# Minibinder design against PTS lactose/cellobiose transporter subunit IIA

A lone phenylalanine stands among the aliphatic and polar side chains of a helical site on the target, subunit IIA of the PTS lactose/cellobiose transporter from Paenibacillus. The binder is a 64-residue minibinder. Every structure here is computed, and every effect on binding is a judgment drawn from a modelled interface rather than a measurement.

Target sequence: MRENELEENELEENELVAVAMEIILHAGNARKLIDEAFQYAKSGDFTTPKIKMEEANAEIVEAHRAQTKLIQEEARGITHEPSLLFNHAQDTLMIVSSEMQTTKRLIEVLESLM

Starting binder sequence: MSRRERARRILRRLLIQEIRDQREHIRRYFGAPSARSGSPRYEYNRAQAERYLRNLEELLELVQ

Folding the sequences together gives this model.
Amino acid sequence: MRENELEENELEENELVAVAMEIILHAGNARKLIDEAFQYAKSGDFTTPKIKMEEANAEIVEAHRAQTKLIQEEARGITHEPSLLFNHAQDTLMIVSSEMQTTKRLIEVLESLM
Amino acid sequence: MSRRERARRILRRLLIQEIRDQREHIRRYFGAPSARSGSPRYEYNRAQAERYLRNLEELLELVQ
Repeated sequence: MRENELEENELEENELVAVAMEIILHAGNARKLIDEAFQYAKSGDFTTPKIKMEEANAEIVEAHRAQTKLIQEEARGITHEPSLLFNHAQDTLMIVSSEMQTTKRLIEVLESLM
Repeated sequence: MSRRERARRILRRLLIQEIRDQREHIRRYFGAPSARSGSPRYEYNRAQAERYLRNLEELLELVQ
């Protein structure tokens, strides 16, 4: 294998890992914000959770942007090898998005009890 | 049934379902050996998943 081809393959693998890490970081940040929203709601503050949930949504949007970059690269013929890390990142993003929607409902119902 | 009683029932049902789903997620992604185990991002996301589950469990205790 020529040195240039090996370097290009390493760069493509590093890009997939970098995108997966970006998704995982943003998903984790969203989860932290969701936790903060829960804590404020449990203490009887139903204004601050709305702000925290907006911030969590922004983190999820950033994770989706990172994922979209790879989809656009595949459409241009740039291919990436599958990885357990990237699959985990995608699944994590889907689950955190569901956690956000469920938490919104839980906080709304909790507010109605108080 | 009062509005308060209905809301409490809805909350309990949502919590039970979400707790079941979250336990399965944790088992699926953090319950077996993984080449990614021990990395800072893996542990960060594991900790956050467990915190979400604990928040749900605590809330269910409050509304039972």

1. It seems that L62M, placed in the starting design, is favorable to predicted binding. The start has no dependable placement on the target, whereas the mutant docks with M62, near the end of binder helix 2, against target K42. Flexible methionine may fit along the lysine's hydrocarbon stem more easily than branched leucine. This mutant becomes the running best.

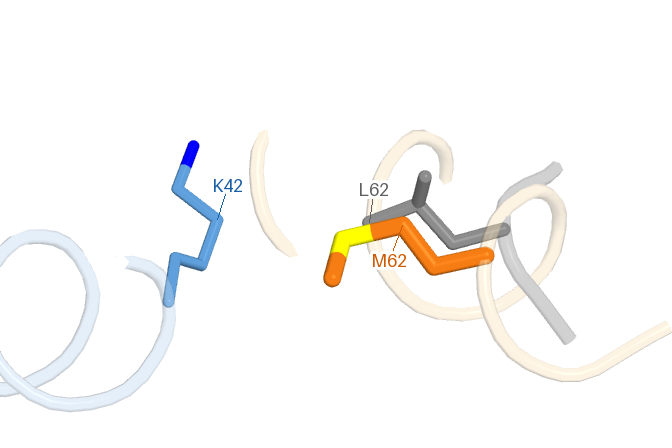
L62M beside target K42, with the old side chain in gray, the new one in orange and the target in blue. These views use one predicted model apiece and draw its polar contacts as dashes; the discussion ignores those that don't recur across predictions.

2. My guess from the modelling is that R4K, N55Q and E58D together greatly weaken binding. In the running best, R4 on helix 1 lies against target L113 and hydrogen-bonds to its backbone. On helix 2, N55 hydrogen-bonds to target D35 and Q39 and touches the site's phenylalanine, F38, while binder E58 forms a salt bridge with target K42. Each edit keeps the chemical class but changes the reach, and the mutant has no settled position. All three are dropped, with no way to divide the blame from this mutant alone.

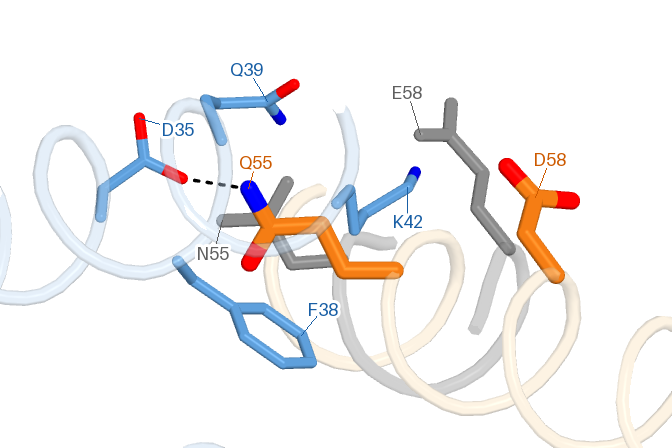
N55Q and E58D with target D35, F38, Q39 and K42.

3. On the matter of E58A, predicted binding suffers. Alanine removes the carboxylate that pairs with target K42, and the binder can no longer be placed reliably. The salt bridge probably helps to position helix 2, and E58 stays.

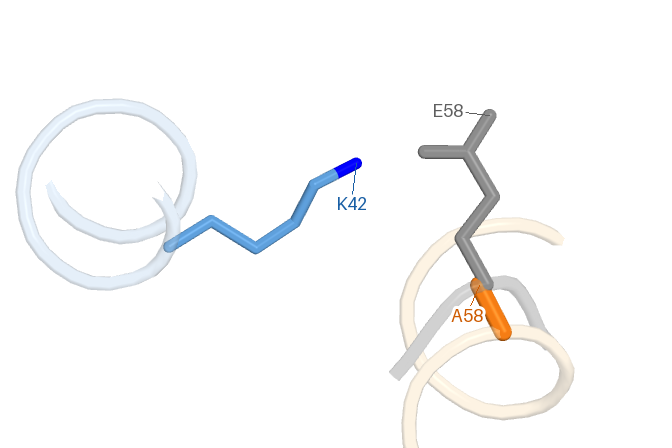
E58A beside target K42.

4. After N55Q alone, the binder is expected to show a large loss in affinity relative to the running best. Glutamine offers the same amide one methylene farther out, yet the docking becomes uncertain. Asparagine likely has just the length to bridge target D35 and Q39 while resting on F38. This edit could by itself account for the loss in mutant 2, and it is discarded.

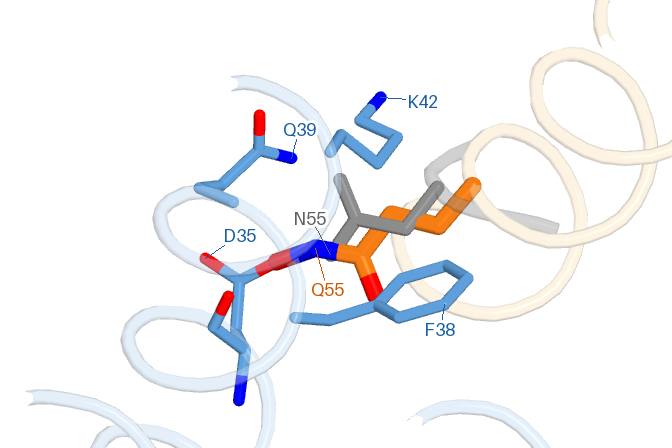
N55Q with target D35, F38, Q39 and K42.

5. It seems that E18F, when placed in the running best, is unfavorable to modelled binding. E18 on helix 1 rests against target T102, and with phenylalanine there no convincing complex emerges. The ring may be too bulky, or the position may prefer an acidic group. E18 is retained.

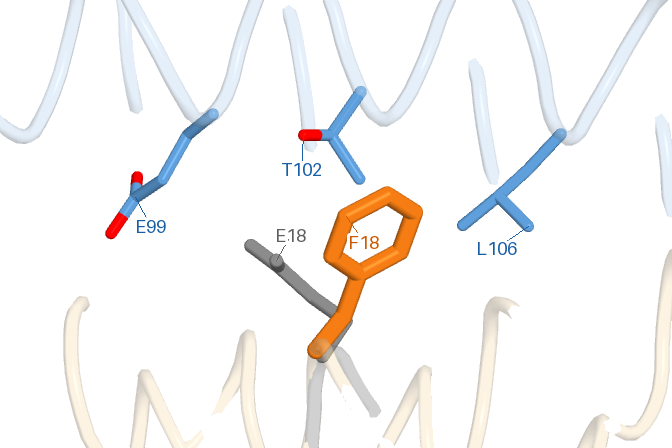
E18F with target E99, T102 and L106.

6. My guess is that R41L strengthens binding in the model. R41, early in helix 2, touches target M21 and I24, both nonpolar. Leucine keeps those contacts and adds target L25, so an uncharged hydrophobic side chain plausibly suits the patch better. Binder M62 loses its contact with target K42, but R41L is carried forward.

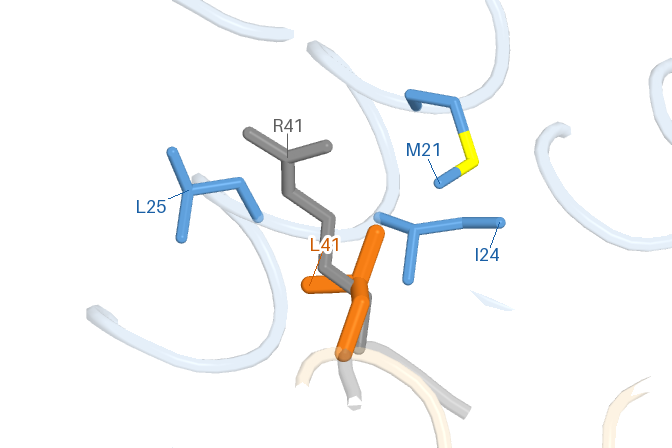
R41L with target M21, I24 and L25.

7. On the matter of A49T, computed binding improves. A49 on helix 2 only grazes target R31, whereas threonine brings a hydroxyl and hydrogen-bonds to it. Binder N45 also gains a hydrogen bond to R31, binder L56 meets target F38, and M62 returns to target K42. These gains apparently outweigh the loss of binder R4's packing on target L113, Y29's hydrogen bond to target D91 and L41's contact with target L25. T49 joins the running best.

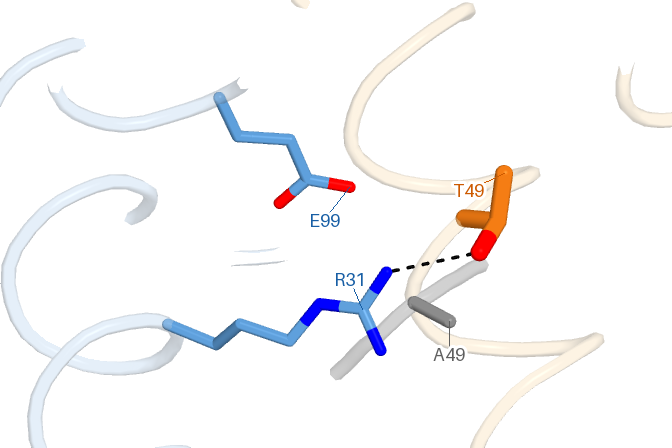
A49T with target R31 and E99.

8. After A7I, I10Y and R51K, the binder is predicted to gain affinity over the running best. On helix 1, I7 puts a larger hydrophobic group against target L113, which alanine already touches. I10 has no consistent partner, but Y10 hydrogen-bonds to target R105 and leans on V109. On helix 2, K51 preserves arginine's packing and salt bridge with target D35. Binder Y29 also recovers its hydrogen bond to target D91. The tyrosine's added reach is a plausible contributor, though no edit is tested separately. All three are kept.

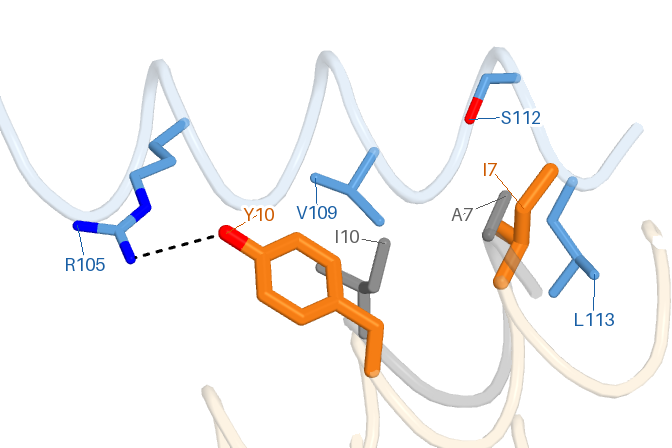
A7I and I10Y with target R105, V109, S112 and L113.

9. It seems that Q48E is roughly inconsequential for predicted binding. Either side chain lies against target R31 from helix 2. Glutamate might be expected to pair with the arginine, but no such salt bridge appears, and the one between binder K51 and target D35 is lost. The running best keeps Q48.

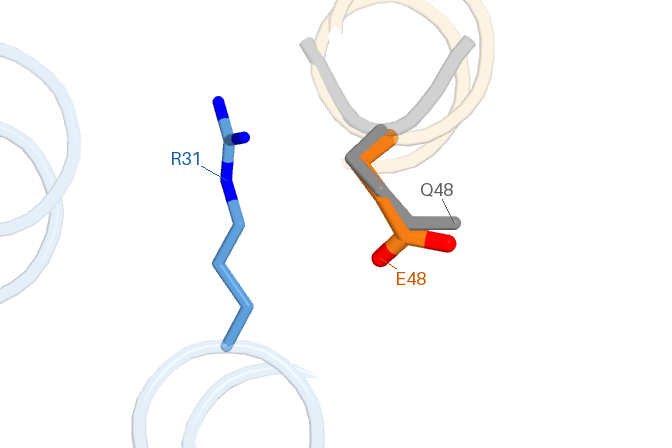
Q48E beside target R31.

10. My guess is that H25Y, Y29K and N45A jointly strengthen modelled binding. On helix 1, Y25 keeps histidine's contact with target I95 and adds a hydrogen bond to target D91. K29 replaces tyrosine's hydrogen bond and packing at D91 with a salt bridge. On helix 2, A45 gives up hydrogen bonds to target R31 and T92 and merely brushes R31 and H88. Binder L41 picks up contact with target M21, and binder L59 shifts from target F38 to L110. Giving D91 two partners may repay the lost bonds, but the credit belongs to the set, which is carried forward.

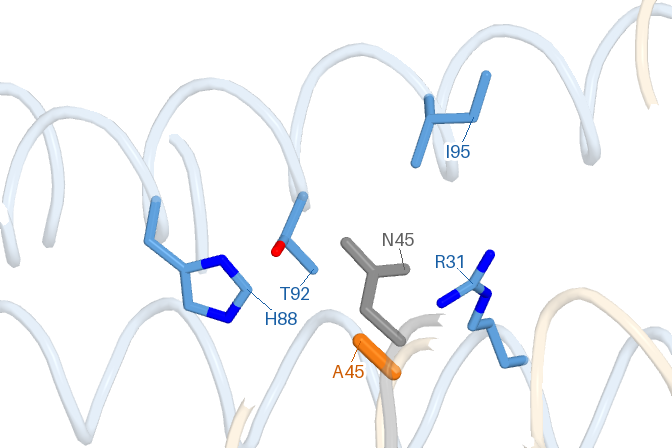
N45A with target R31, H88, T92 and I95.

11. On the matter of E18I, predicted binding suffers. Isoleucine keeps the contact with target T102 and reaches target L106, which binder L11 stops touching. Binder Y52 gains packing on target I34 and hydrogen bonds to T103 and the E99 backbone. These mostly added contacts do not explain the loss. Taken with E18F, the result suggests a preference for a polar or acidic residue, and E18 stays.

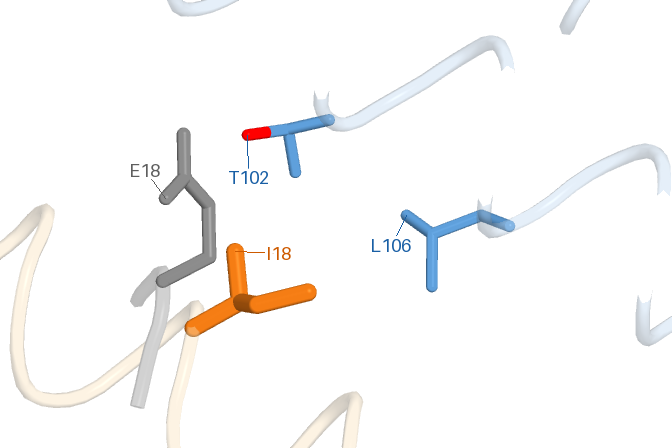
E18I with target T102 and L106.

12. After E18L, Y52L and L59I, the binder is expected to lose much of its affinity relative to the running best. Beforehand, E18 touches target T102, Y52 on helix 2 lies against target F38 and E99, and L59 meets target L110. The mutant has no trustworthy bound arrangement. Losing the acid, losing the ring and moving a branch point nearer the backbone could each contribute. None of the edits is kept.

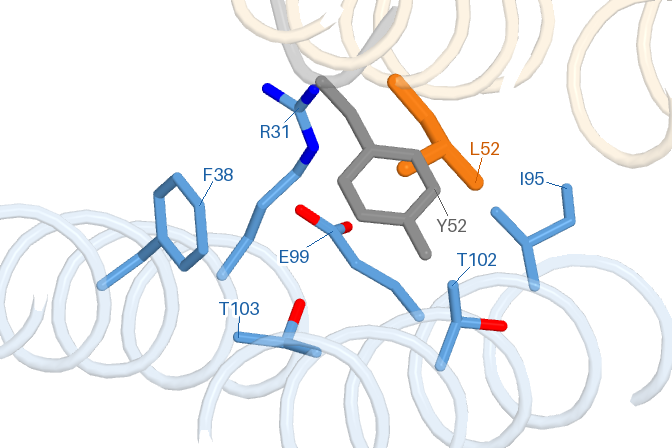
Y52L with target R31, F38, I95, E99, T102 and T103.

13. It seems that Q48E, placed this time in the running best that carries A45, makes little difference to computed binding. Glutamate rests on target R31 as glutamine does, and no other contact changes. A nearby opposite charge evidently need not bring a benefit, and Q48 remains.

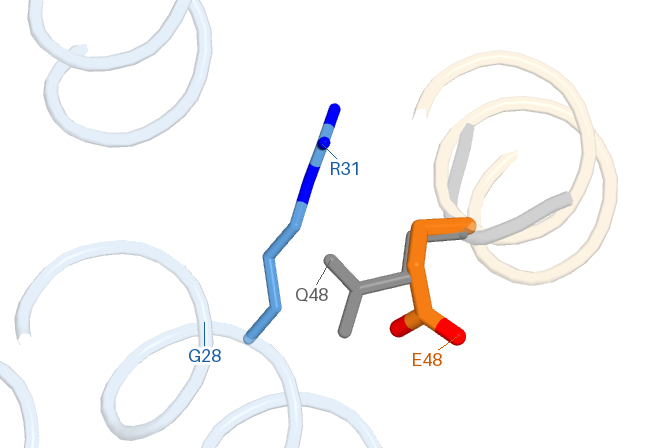
Q48E with target G28 and R31.

14. My guess from the prediction is that Y52N sharply weakens binding. With the tyrosine against target F38 and E99 cut back to a small amide, the binder finds no clear seat. The ring probably fills space that asparagine cannot, which could also help explain mutant 12. Y52 is retained.

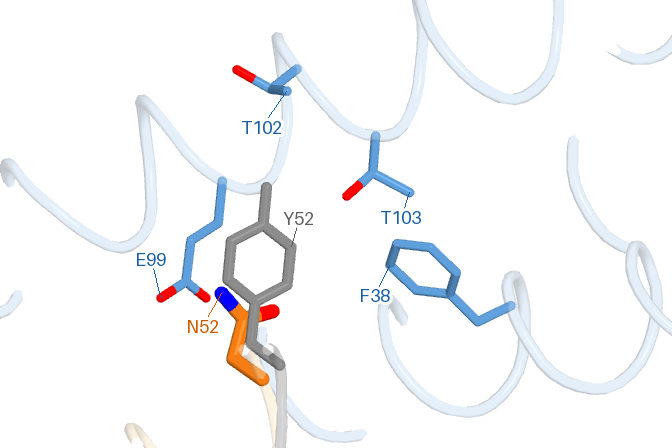
Y52N, laid onto the earlier design's pose, with target F38, E99, T102 and T103.

15. On the matter of E58D, modelled binding is essentially unaffected. The shorter aspartate keeps the salt bridge to target K42 and also packs against it. Set beside E58A, this suggests that charge matters more than length here. The running best keeps E58.

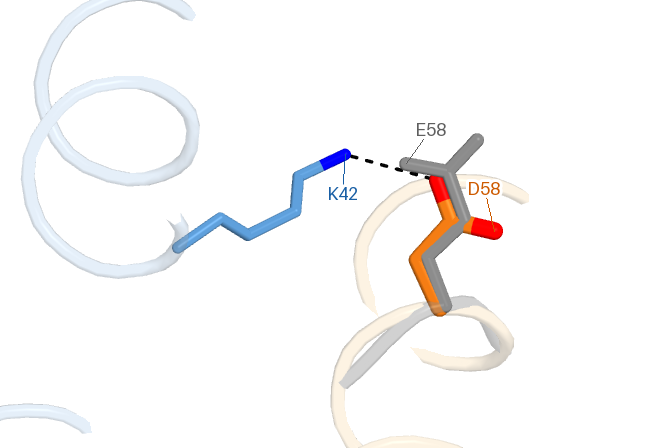
E58D beside target K42.

16. After R4Q, E18R and Y52W, the binder is predicted to show a steep loss in affinity relative to the running best. The edits remove the arginine that holds target L113, reverse the charge beside target T102 and enlarge the ring against target F38 and E99. The resulting placement is too uncertain to reveal new contacts. Crowding by tryptophan is one possibility, but no single cause is isolated, and all three edits are discarded.

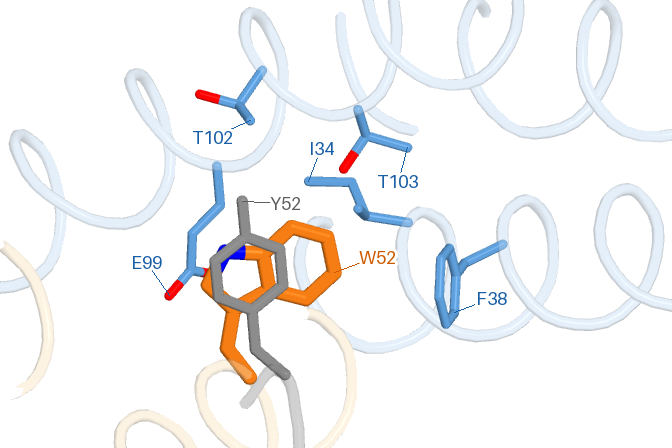
Y52W with target I34, F38, E99, T102 and T103.

The overall best is mutant 10, which carries A7I, I10Y, H25Y, Y29K, R41L, N45A, A49T, R51K and L62M. Its interface is modelled with confidence, and its predicted binding is far better than that of the start.

Final binder sequence: MSRRERIRRYLRRLLIQEIRDQREYIRRKFGAPSARSGSPLYEYARAQTEKYLRNLEELLEMVQ

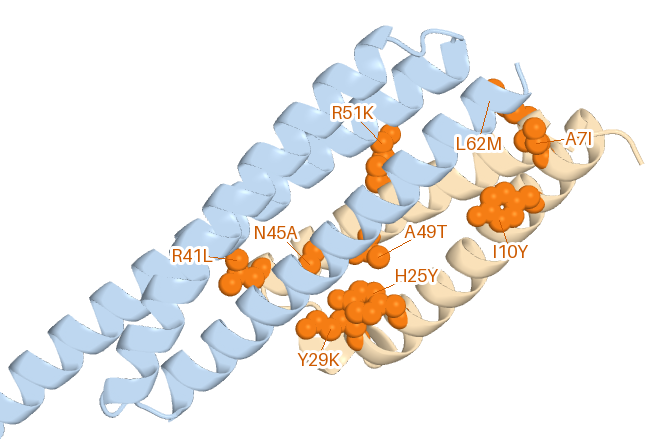
The final complex, with the target in pale blue, the binder in pale orange and side chains that differ from the start as orange spheres.

Against this target, the predictions favor two helices with closely fitted side chains around target F38. The clearest requirements are on binder helix 2: asparagine at 55 to bridge target D35 and Q39, and tyrosine at 52 against target F38 and E99. Around them, the favored designs have an acid at 58 and methionine at 62 for target K42, a positive charge at 51 for target D35, threonine at 49 for target R31, and leucine at 41 near target M21.

On helix 1, the favored design covers target L106, V109, L110 and L113 with binder I7, Y10, L11, L14 and L15. It also keeps glutamate at 18 and offers Y25 and K29 to target D91, although this helix's accepted edits are supported only in groups. The predictions argue against lengthening N55, shrinking Y52, stripping the charge from 58 or making 18 hydrophobic, and they show no advantage in an acid at 48.